# Shaping a nanobody interface against a DUF2853 family protein

The starting design is a 121-residue nanobody modelled against a mostly helical surface of its target, a DUF2853 family protein from Bacteroidota.

Target sequence: MSKFDEKMSKYESDLKGLGKSAIDATLLKNIAKGLGPSIYLRDASMVSCSDNSELDRVRNNFAVKKLGVPLGDELDAAIKAVCEEYTSRNKLRVVFYYMLAQKLGKSV

Starting nanobody: QLQLVETGGGLVKPGGSLRLSCVVSGFTVNKYEMAWVRQAPGKELEWVSSISPRGRSIYYEDSVKGRFTISTDNAKNTLYLQMSSLKPEDTAVYYCAREGGEEDSDMEWHWGQGTQVTVSS

Co-folded model of the target and the binder:
């Protein structure tokens, strides 16, 4: 089992633990592949909802630049909702991005 | 303006060694996450190794751990991959890659053109 497969299993486990029963495995895999080797690095693989610069990265470098959604109230509400729903202390960036894309009706 | 140029590939026998170099321009090599990626014939891209800014964290794929060493030389603005104990399974085109910057998507990596490594009797 590759390190990538181990990470994918962890992401699916996190999502199941959050009550997500219908996991879009293709979306999850595409997000993990797009983030590249950063998924294996401790700090780069996580998102802190108490850190404005991390939320700026999510907003600008994922939502706007990759998903093509505009800045504004809808995006901010979606990010806030993911932060509230993803209750784990260590929020994995792949899972965070998956949940955000799902809320915005977007794929990658 | 931004450029990544890989060199050092070639034909080598099993058990041999090669050092790949990636000379970069348009940015400072140790300010970004840098990676080596390979693609064997008929296979998907595989992230081989990466190094975080200033070398604070390093990743290796399990199949190369203990055999490959990633490093940077900031004075030469160059990323290296020292490969030893090479196996036929290491045969691939090897690419140098840099993470996206502030004006990029964080899923946008910048790539070189690649260098062929062939491990064969």
């Amino acid at each position: 089992m590759s390190k990538f497969d181990e990470k994918m299993s962890k992401y699916e486990s996190d999502l199941k633990g959050l009550g997500k029963s219908a996991i879009d495995a293709t979306l999850l895999k595409n997000i993990a592949k797009g983030l590249g080797p950063s998924i294996y690095l401790r700090d780069a693989s996580m998102v802190s909802c108490s850190d404005n610069s991390e939320l700026d990265r999510v907003r600008n470098n994922f939502a706007v630049k990759k998903l093509g959604v505009p800045l504004g109230d809808e995006l901010d509400a979606a990010i806030k909702a993911v932060c509230e729903e993803y209750t784990s202390r260590n929020k994995l960036r792949v899972v965070f991005y998956y949940m955000l894309a799902q809320k915005l009706g977007k794929s990658v | 303006q931004l450029q990544l140029v890989e060199t050092g590939g070639g034909l080598v026998k099993p058990g041999g060694s090669l050092r790949l170099s990636c000379v970069v321009s348009g940015f400072t090599v140790n300010k970004y996450e840098m990676a080596w990626v390979r693609q064997a014939p008929g296979k998907e891209l595989e992230w081989v190794s990466s190094i975080s800014p200033r070398g604070r964290s390093i990743y290796y794929e399990d199949s190369v751990k203990g055999r490959f060493t990633i490093s940077t030389d900031n004075a030469k603005n160059t990323l290296y991959l020292q490969m030893s104990s090479l196996k036929p399974e290491d045969t691939a085109v090897y690419y140098c890659a840099r993470e996206g910057g502030e004006e990029d998507s964080d899923m946008e990596w910048h790539w070189g053109q690649g260098t062929q490594v062939t491990v064969s009797s």

Residues are numbered sequentially along each chain, with no antibody numbering scheme. Target residues are always labelled as such, and all others belong to the binder.

CDR3 supplies much of the starting interface. The backbones of E102 and D104 hydrogen-bond to target N61, while E103 and S105 meet target K65. D106 forms a salt bridge with target R57, and M107 lies among target I31, G34, L35, F62, K66 and Y97. Framework W47, CDR2 S50 and CDR3 W109 gather around target P37, and Y59 rests on target Y40. Framework E44 and D62 pair with target K33 and K3, respectively.

All structures and outcomes here are computed rather than measured. Each step makes one or more substitutions in the incumbent, the best design so far, and is judged against it.

## 1. S105Y/D106L

S105Y/D106L makes predicted binding weaker. In CDR3, S105 lies against target K65, while D106 pairs with target R57 and hydrogen-bonds to target N61 and Y97. Leucine cannot form a salt bridge, and tyrosine needs much more room than serine. Either could be responsible, and the variant cannot be placed reliably on the target.

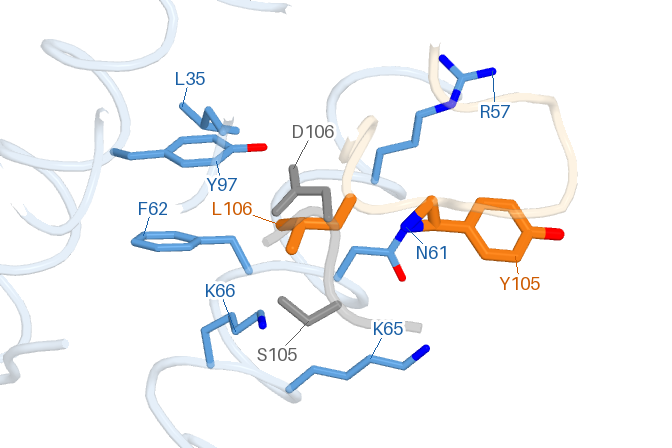
S105Y/D106L near target R57, N61, K65 and Y97, with old side chains in gray, new ones in orange and target residues in blue. In every panel, a dashed line is a polar contact in that particular model; only those that persist from model to model count as bonds in the text.

## 2. S105T

Predicted affinity after S105T stands below that of the incumbent. Threonine keeps the hydroxyl but adds a methyl group close to the backbone, where serine meets target K65. The variant's placement is uncertain, so crowding of the loop is only a possible explanation.

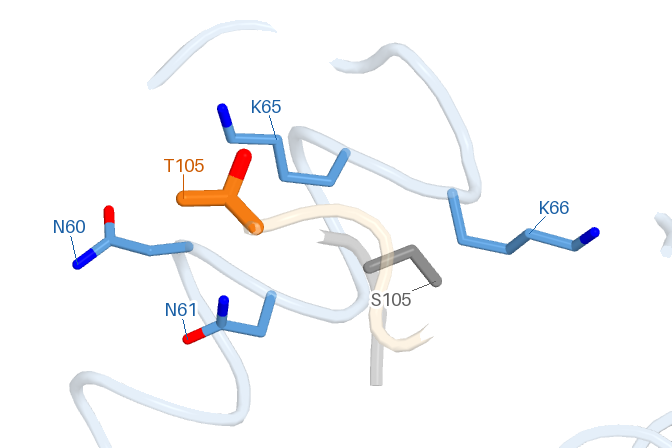
S105T laid onto the earlier design's pose, near target N61 and K65.

## 3. D104N

In the model, D104N renders the binder less sticky toward the target. D104 bonds to target N61 through its backbone, which asparagine could also do, yet no dependable binding geometry emerges. Since the two side chains are similar in shape, the negative charge may matter beside this lysine-bearing target helix.

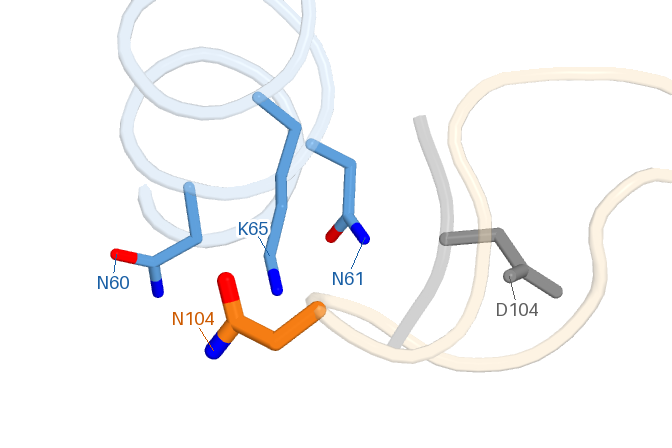
D104N laid onto the earlier design's pose, near target N60, N61 and K65.

## 4. D104Q/D106Y

Introduced into the incumbent, D104Q/D106Y produces a predicted loss in binding. Both CDR3 positions give up their charge, and a bulky ring replaces the partner of target R57. The new contacts cannot be read with confidence, nor can the loss be assigned to either substitution.

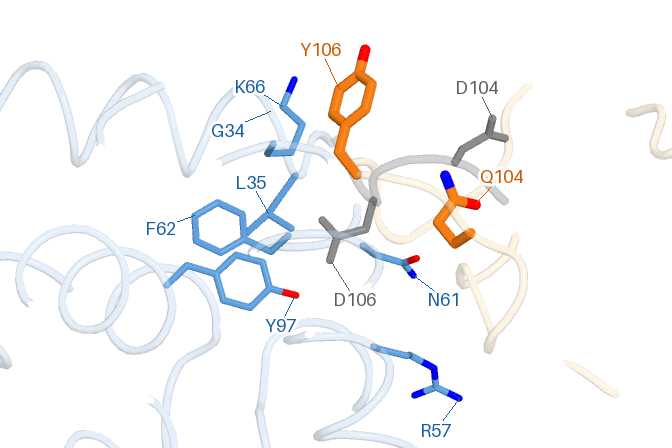
D104Q/D106Y with target R57, N61, F62 and Y97.

## 5. W109R

W109R is expected to make binding weaker. This CDR3 tryptophan lies against target P37, and aromatic rings generally pair well with proline. A flexible, charged arginine probably suits that surface less, although the model does not settle on where the variant sits. The starting design remains the incumbent.

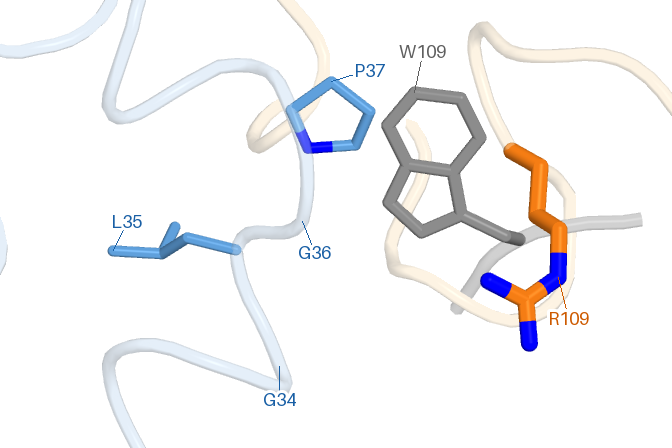
W109R beside target L35, G36 and P37.

## 6. S57D

Computed affinity after S57D stands far above that of the incumbent. In CDR2, serine only grazes target L41, whereas aspartate packs against it and hydrogen-bonds to the backbone of target R42. In CDR1, E33 also gains hydrogen bonds to target S38. Anchoring CDR2 plausibly seats both loops better. S57D is carried forward.

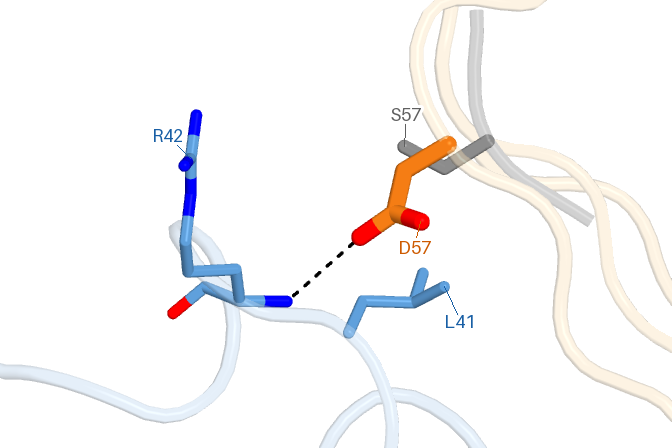
S57D beside target L41 and R42.

## 7. E33I/D104E

E33I/D104E is predicted to render the binder stickier. Isoleucine gives up the hydrogen bonds to target S38 but still lies against target S38 and L41. E104 keeps the backbone bond to target N61, and S50 gains a hydrogen bond to the backbone of target P37. A nonpolar neighbour may suit target L41, but the two effects cannot be separated. Both substitutions join the incumbent.

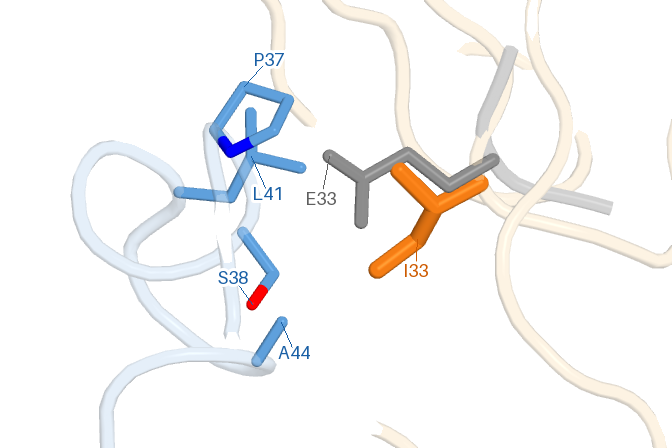
E33I with target P37, S38, L41 and A44.

## 8. D106E

Introduced into the incumbent, D106E produces a large loss in computed binding. Glutamate preserves the salt bridge to target R57 and the hydrogen bonds to target N61 and Y97, but its packing shifts from target R57 and N61 toward target L35. The extra methylene apparently spoils a close fit, suggesting that length matters even when charge is conserved.

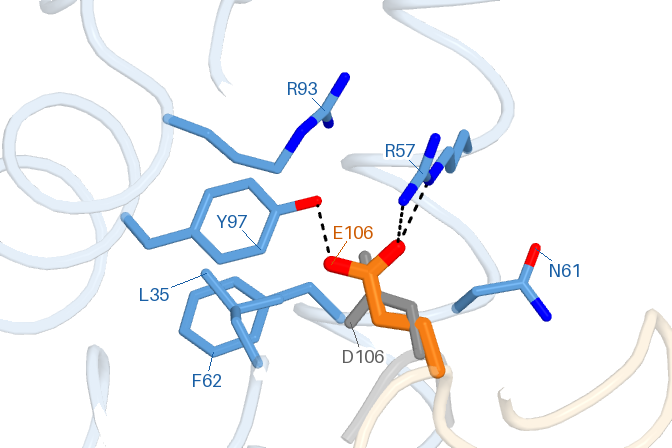
D106E among target L35, R57, N61 and Y97.

## 9. E103G/M107F

E103G/M107F makes modelled binding weaker. E103 now only brushes the target, and glycine there gains a backbone bond to target K65. Phenylalanine keeps the same neighbours as methionine. However, E102 loses its bond to target N61, and D106 trades packing on target R57 for target L35. The pair may unsettle CDR3, and it is not kept.

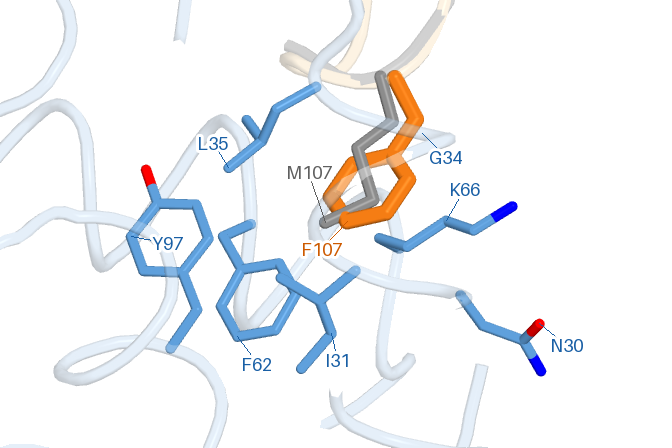
M107F among target I31, L35, F62, K66 and Y97.

## 10. S50V

Predicted affinity after S50V stands above that of the incumbent. This CDR2 position loses its hydrogen bond to the backbone of target P37, but valine still contacts that proline and also reaches target L41. Covering both nonpolar side chains seems to be worth more than the polar bond. S50V is carried forward.

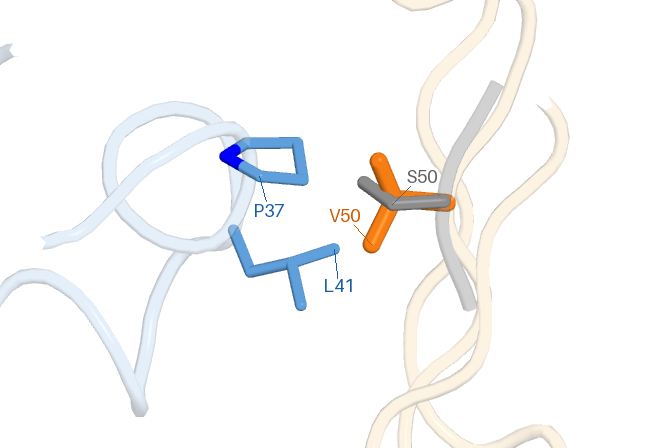
S50V beside target P37 and L41.

## 11. S105L

In the model, S105L renders the binder far less sticky. Leucine still meets target K65, but D106 loses its packing against target R57, and M107 exchanges target Y97 for target V108. Extra bulk seems to displace the neighbouring residues, consistent with the losses in the threonine and tyrosine variants.

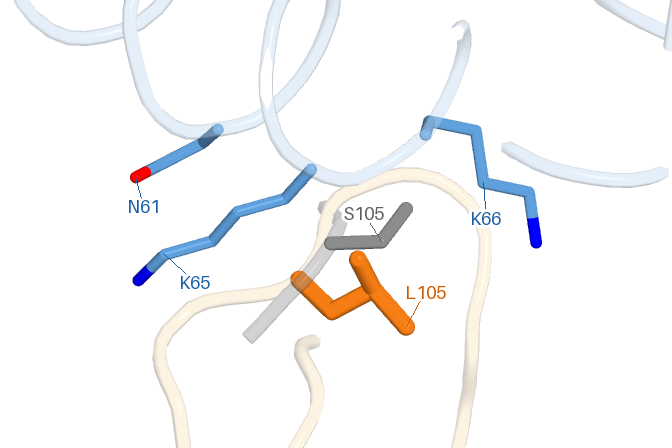
S105L beside target N61, K65 and K66.

## 12. I58M

Introduced into the incumbent, I58M produces no appreciable change in predicted binding. Both side chains only skim target L41, so this CDR2 position probably has little contact to gain or lose. I58 stays.

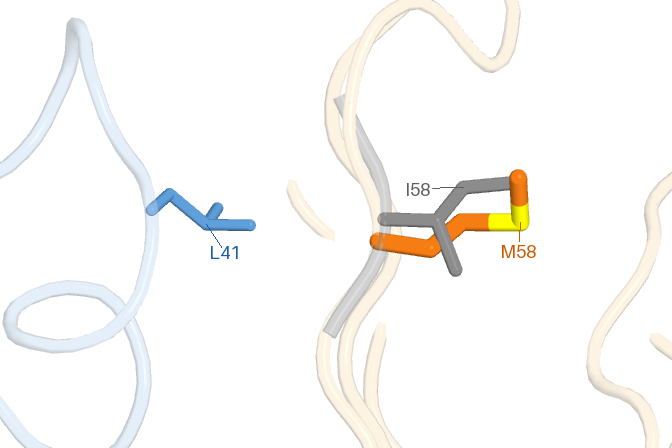
I58M near target L41.

## 13. M107F

M107F alone makes computed binding essentially no different. The ring occupies the same largely nonpolar pocket and adds target V108, while D106 picks up target L35. More contacts thus need not mean a better design, and M107 stays. This tolerance points toward E103G, or the combination, as the problem in step 9, although the incumbent has since changed.

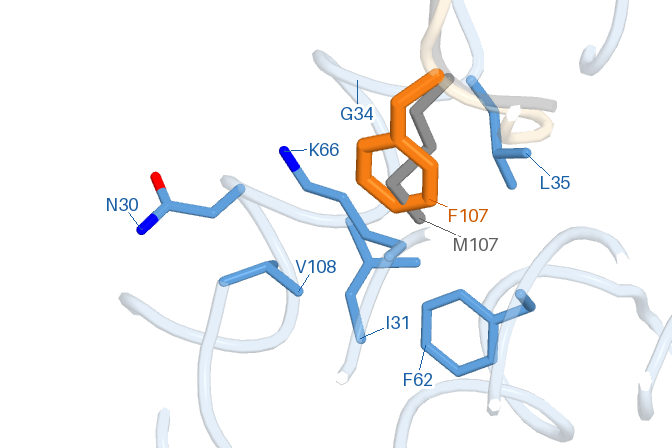
M107F among target I31, L35, F62, K66 and V108.

## 14. E102N

Expected affinity after E102N stands about level with that of the incumbent. Both residues bond to target N61 through the backbone, which may explain why the side chain and its charge matter little here. E102 is retained.

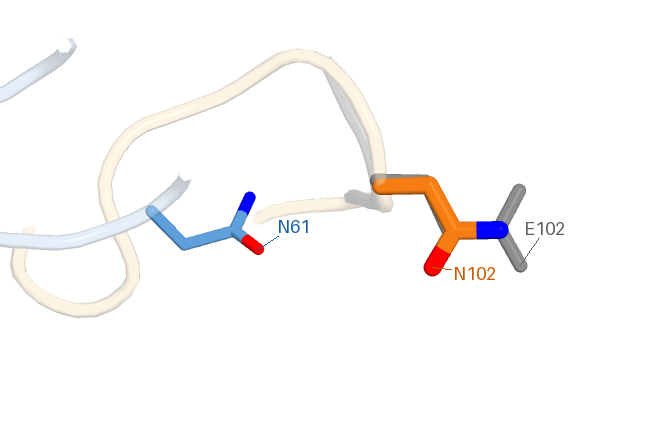
E102N beside target N61.

## 15. I33W

I33W is predicted to render the binder much less sticky. Tryptophan still contacts target L41, but V50 and D57 both lose that contact, and D57 also loses its bond to target R42. The large CDR1 ring probably pushes CDR2 away. New salt bridges from E44 to target K29 and K33, and a hydrogen bond from S105 to target N61, do not compensate.

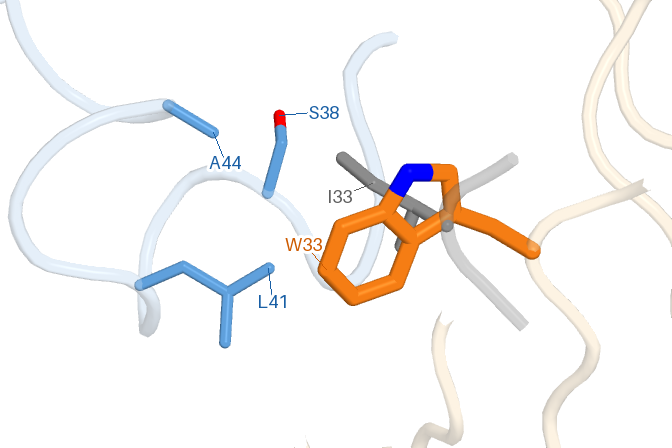
I33W with target S38, L41 and A44.

## 16. D57Y

Introduced into the incumbent, D57Y produces little net change in modelled binding. Tyrosine gives up the contact with target L41 and the bond to the backbone of target R42, lying against target R42 and D43 instead. The position seems to reward reaching the target, which serine scarcely does, without requiring a charge. D57 stays.

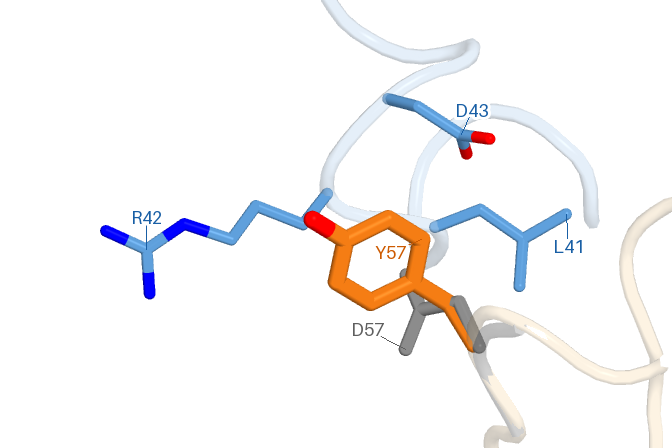
D57Y beside target L41, R42 and D43.

## 17. W109F

W109F leaves predicted binding about the same. Phenylalanine cannot make the hydrogen bond that tryptophan now offers to the backbone of target L35, but it rests against target L35 and P37. Together with the arginine result, this suggests that the aromatic face is what counts. W109 is retained.

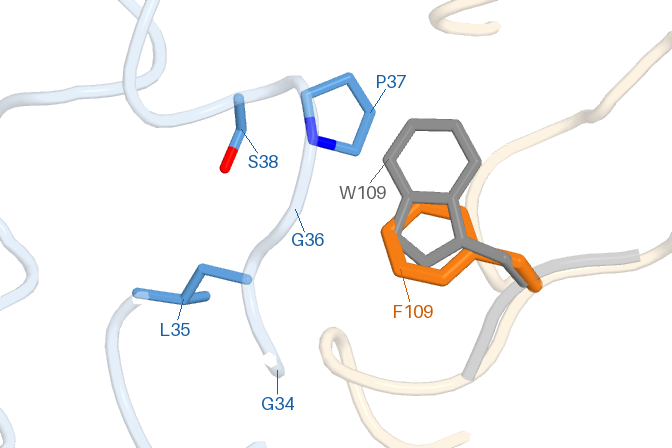
W109F beside target L35, G36 and P37.

## 18. I58F

Computed affinity after I58F stands roughly level with that of the incumbent. Like isoleucine and methionine, phenylalanine makes only glancing contact with target L41, so its extra surface apparently goes unused. I58 again stays.

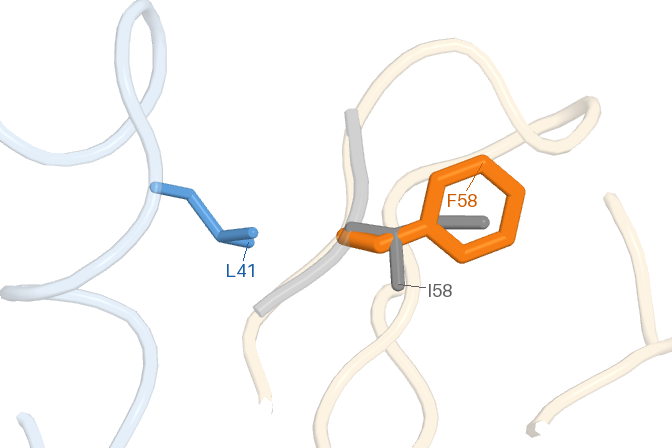
I58F near target L41.

## 19. E104G/M107F

In the model, E104G/M107F renders the binder far less sticky. F107 keeps the pocket contacts, but positions 102 and 104 both lose their backbone bonds to target N61. A new salt bridge from E99 to target R57 and a D106 contact with target L35 do not make up for this. Because M107F alone is neutral in this incumbent, glycine is the likelier cause, perhaps by loosening the loop or removing its charge.

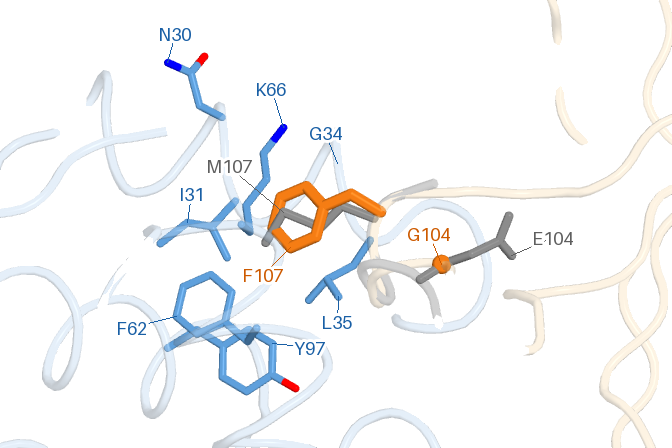
E104G/M107F with target I31, L35, F62, K66 and Y97.

## The resulting design and what the target wants

The best design of the series carries E33I/S50V/S57D/D104E, and its predicted binding is far stronger than that of the start.

Final nanobody: QLQLVETGGGLVKPGGSLRLSCVVSGFTVNKYIMAWVRQAPGKELEWVSVISPRGRDIYYEDSVKGRFTISTDNAKNTLYLQMSSLKPEDTAVYYCAREGGEEESDMEWHWGQGTQVTVSS

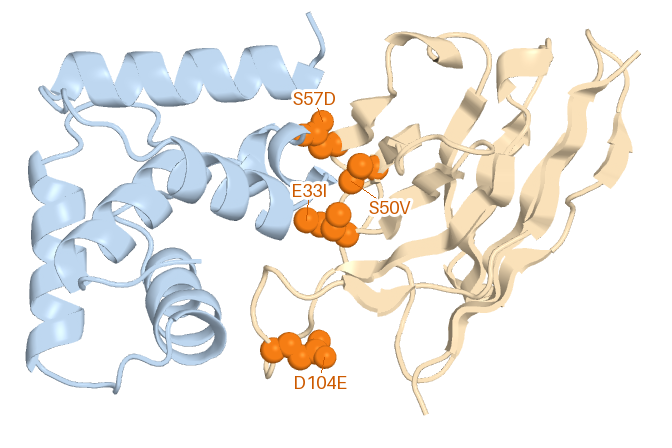
The whole final complex, with the target in pale blue, the binder in pale orange and side chains that differ from the start as orange spheres.

The predictions favor a closely fitted CDR3. It has aspartate at 106 facing target R57, N61 and Y97, a small serine at 105, and probably an acidic residue at 104. Methionine or phenylalanine at 107 suits the pocket around target L35 and F62, and an aromatic ring at 109 suits target P37.

Around target P37, L41 and R42, they favor modest nonpolar side chains, namely valine at 50 and, less certainly, isoleucine at 33, along with aspartate or tyrosine at 57. W47 and Y59 also contact this region but are never varied. Positions 58 and 102 tolerate the substitutions tried.

The predictions argue against added bulk at 105, tryptophan at 33, arginine at 109 and even a slightly longer acid at 106. Glycine at 103 or 104, tried only alongside another substitution, also looks best avoided.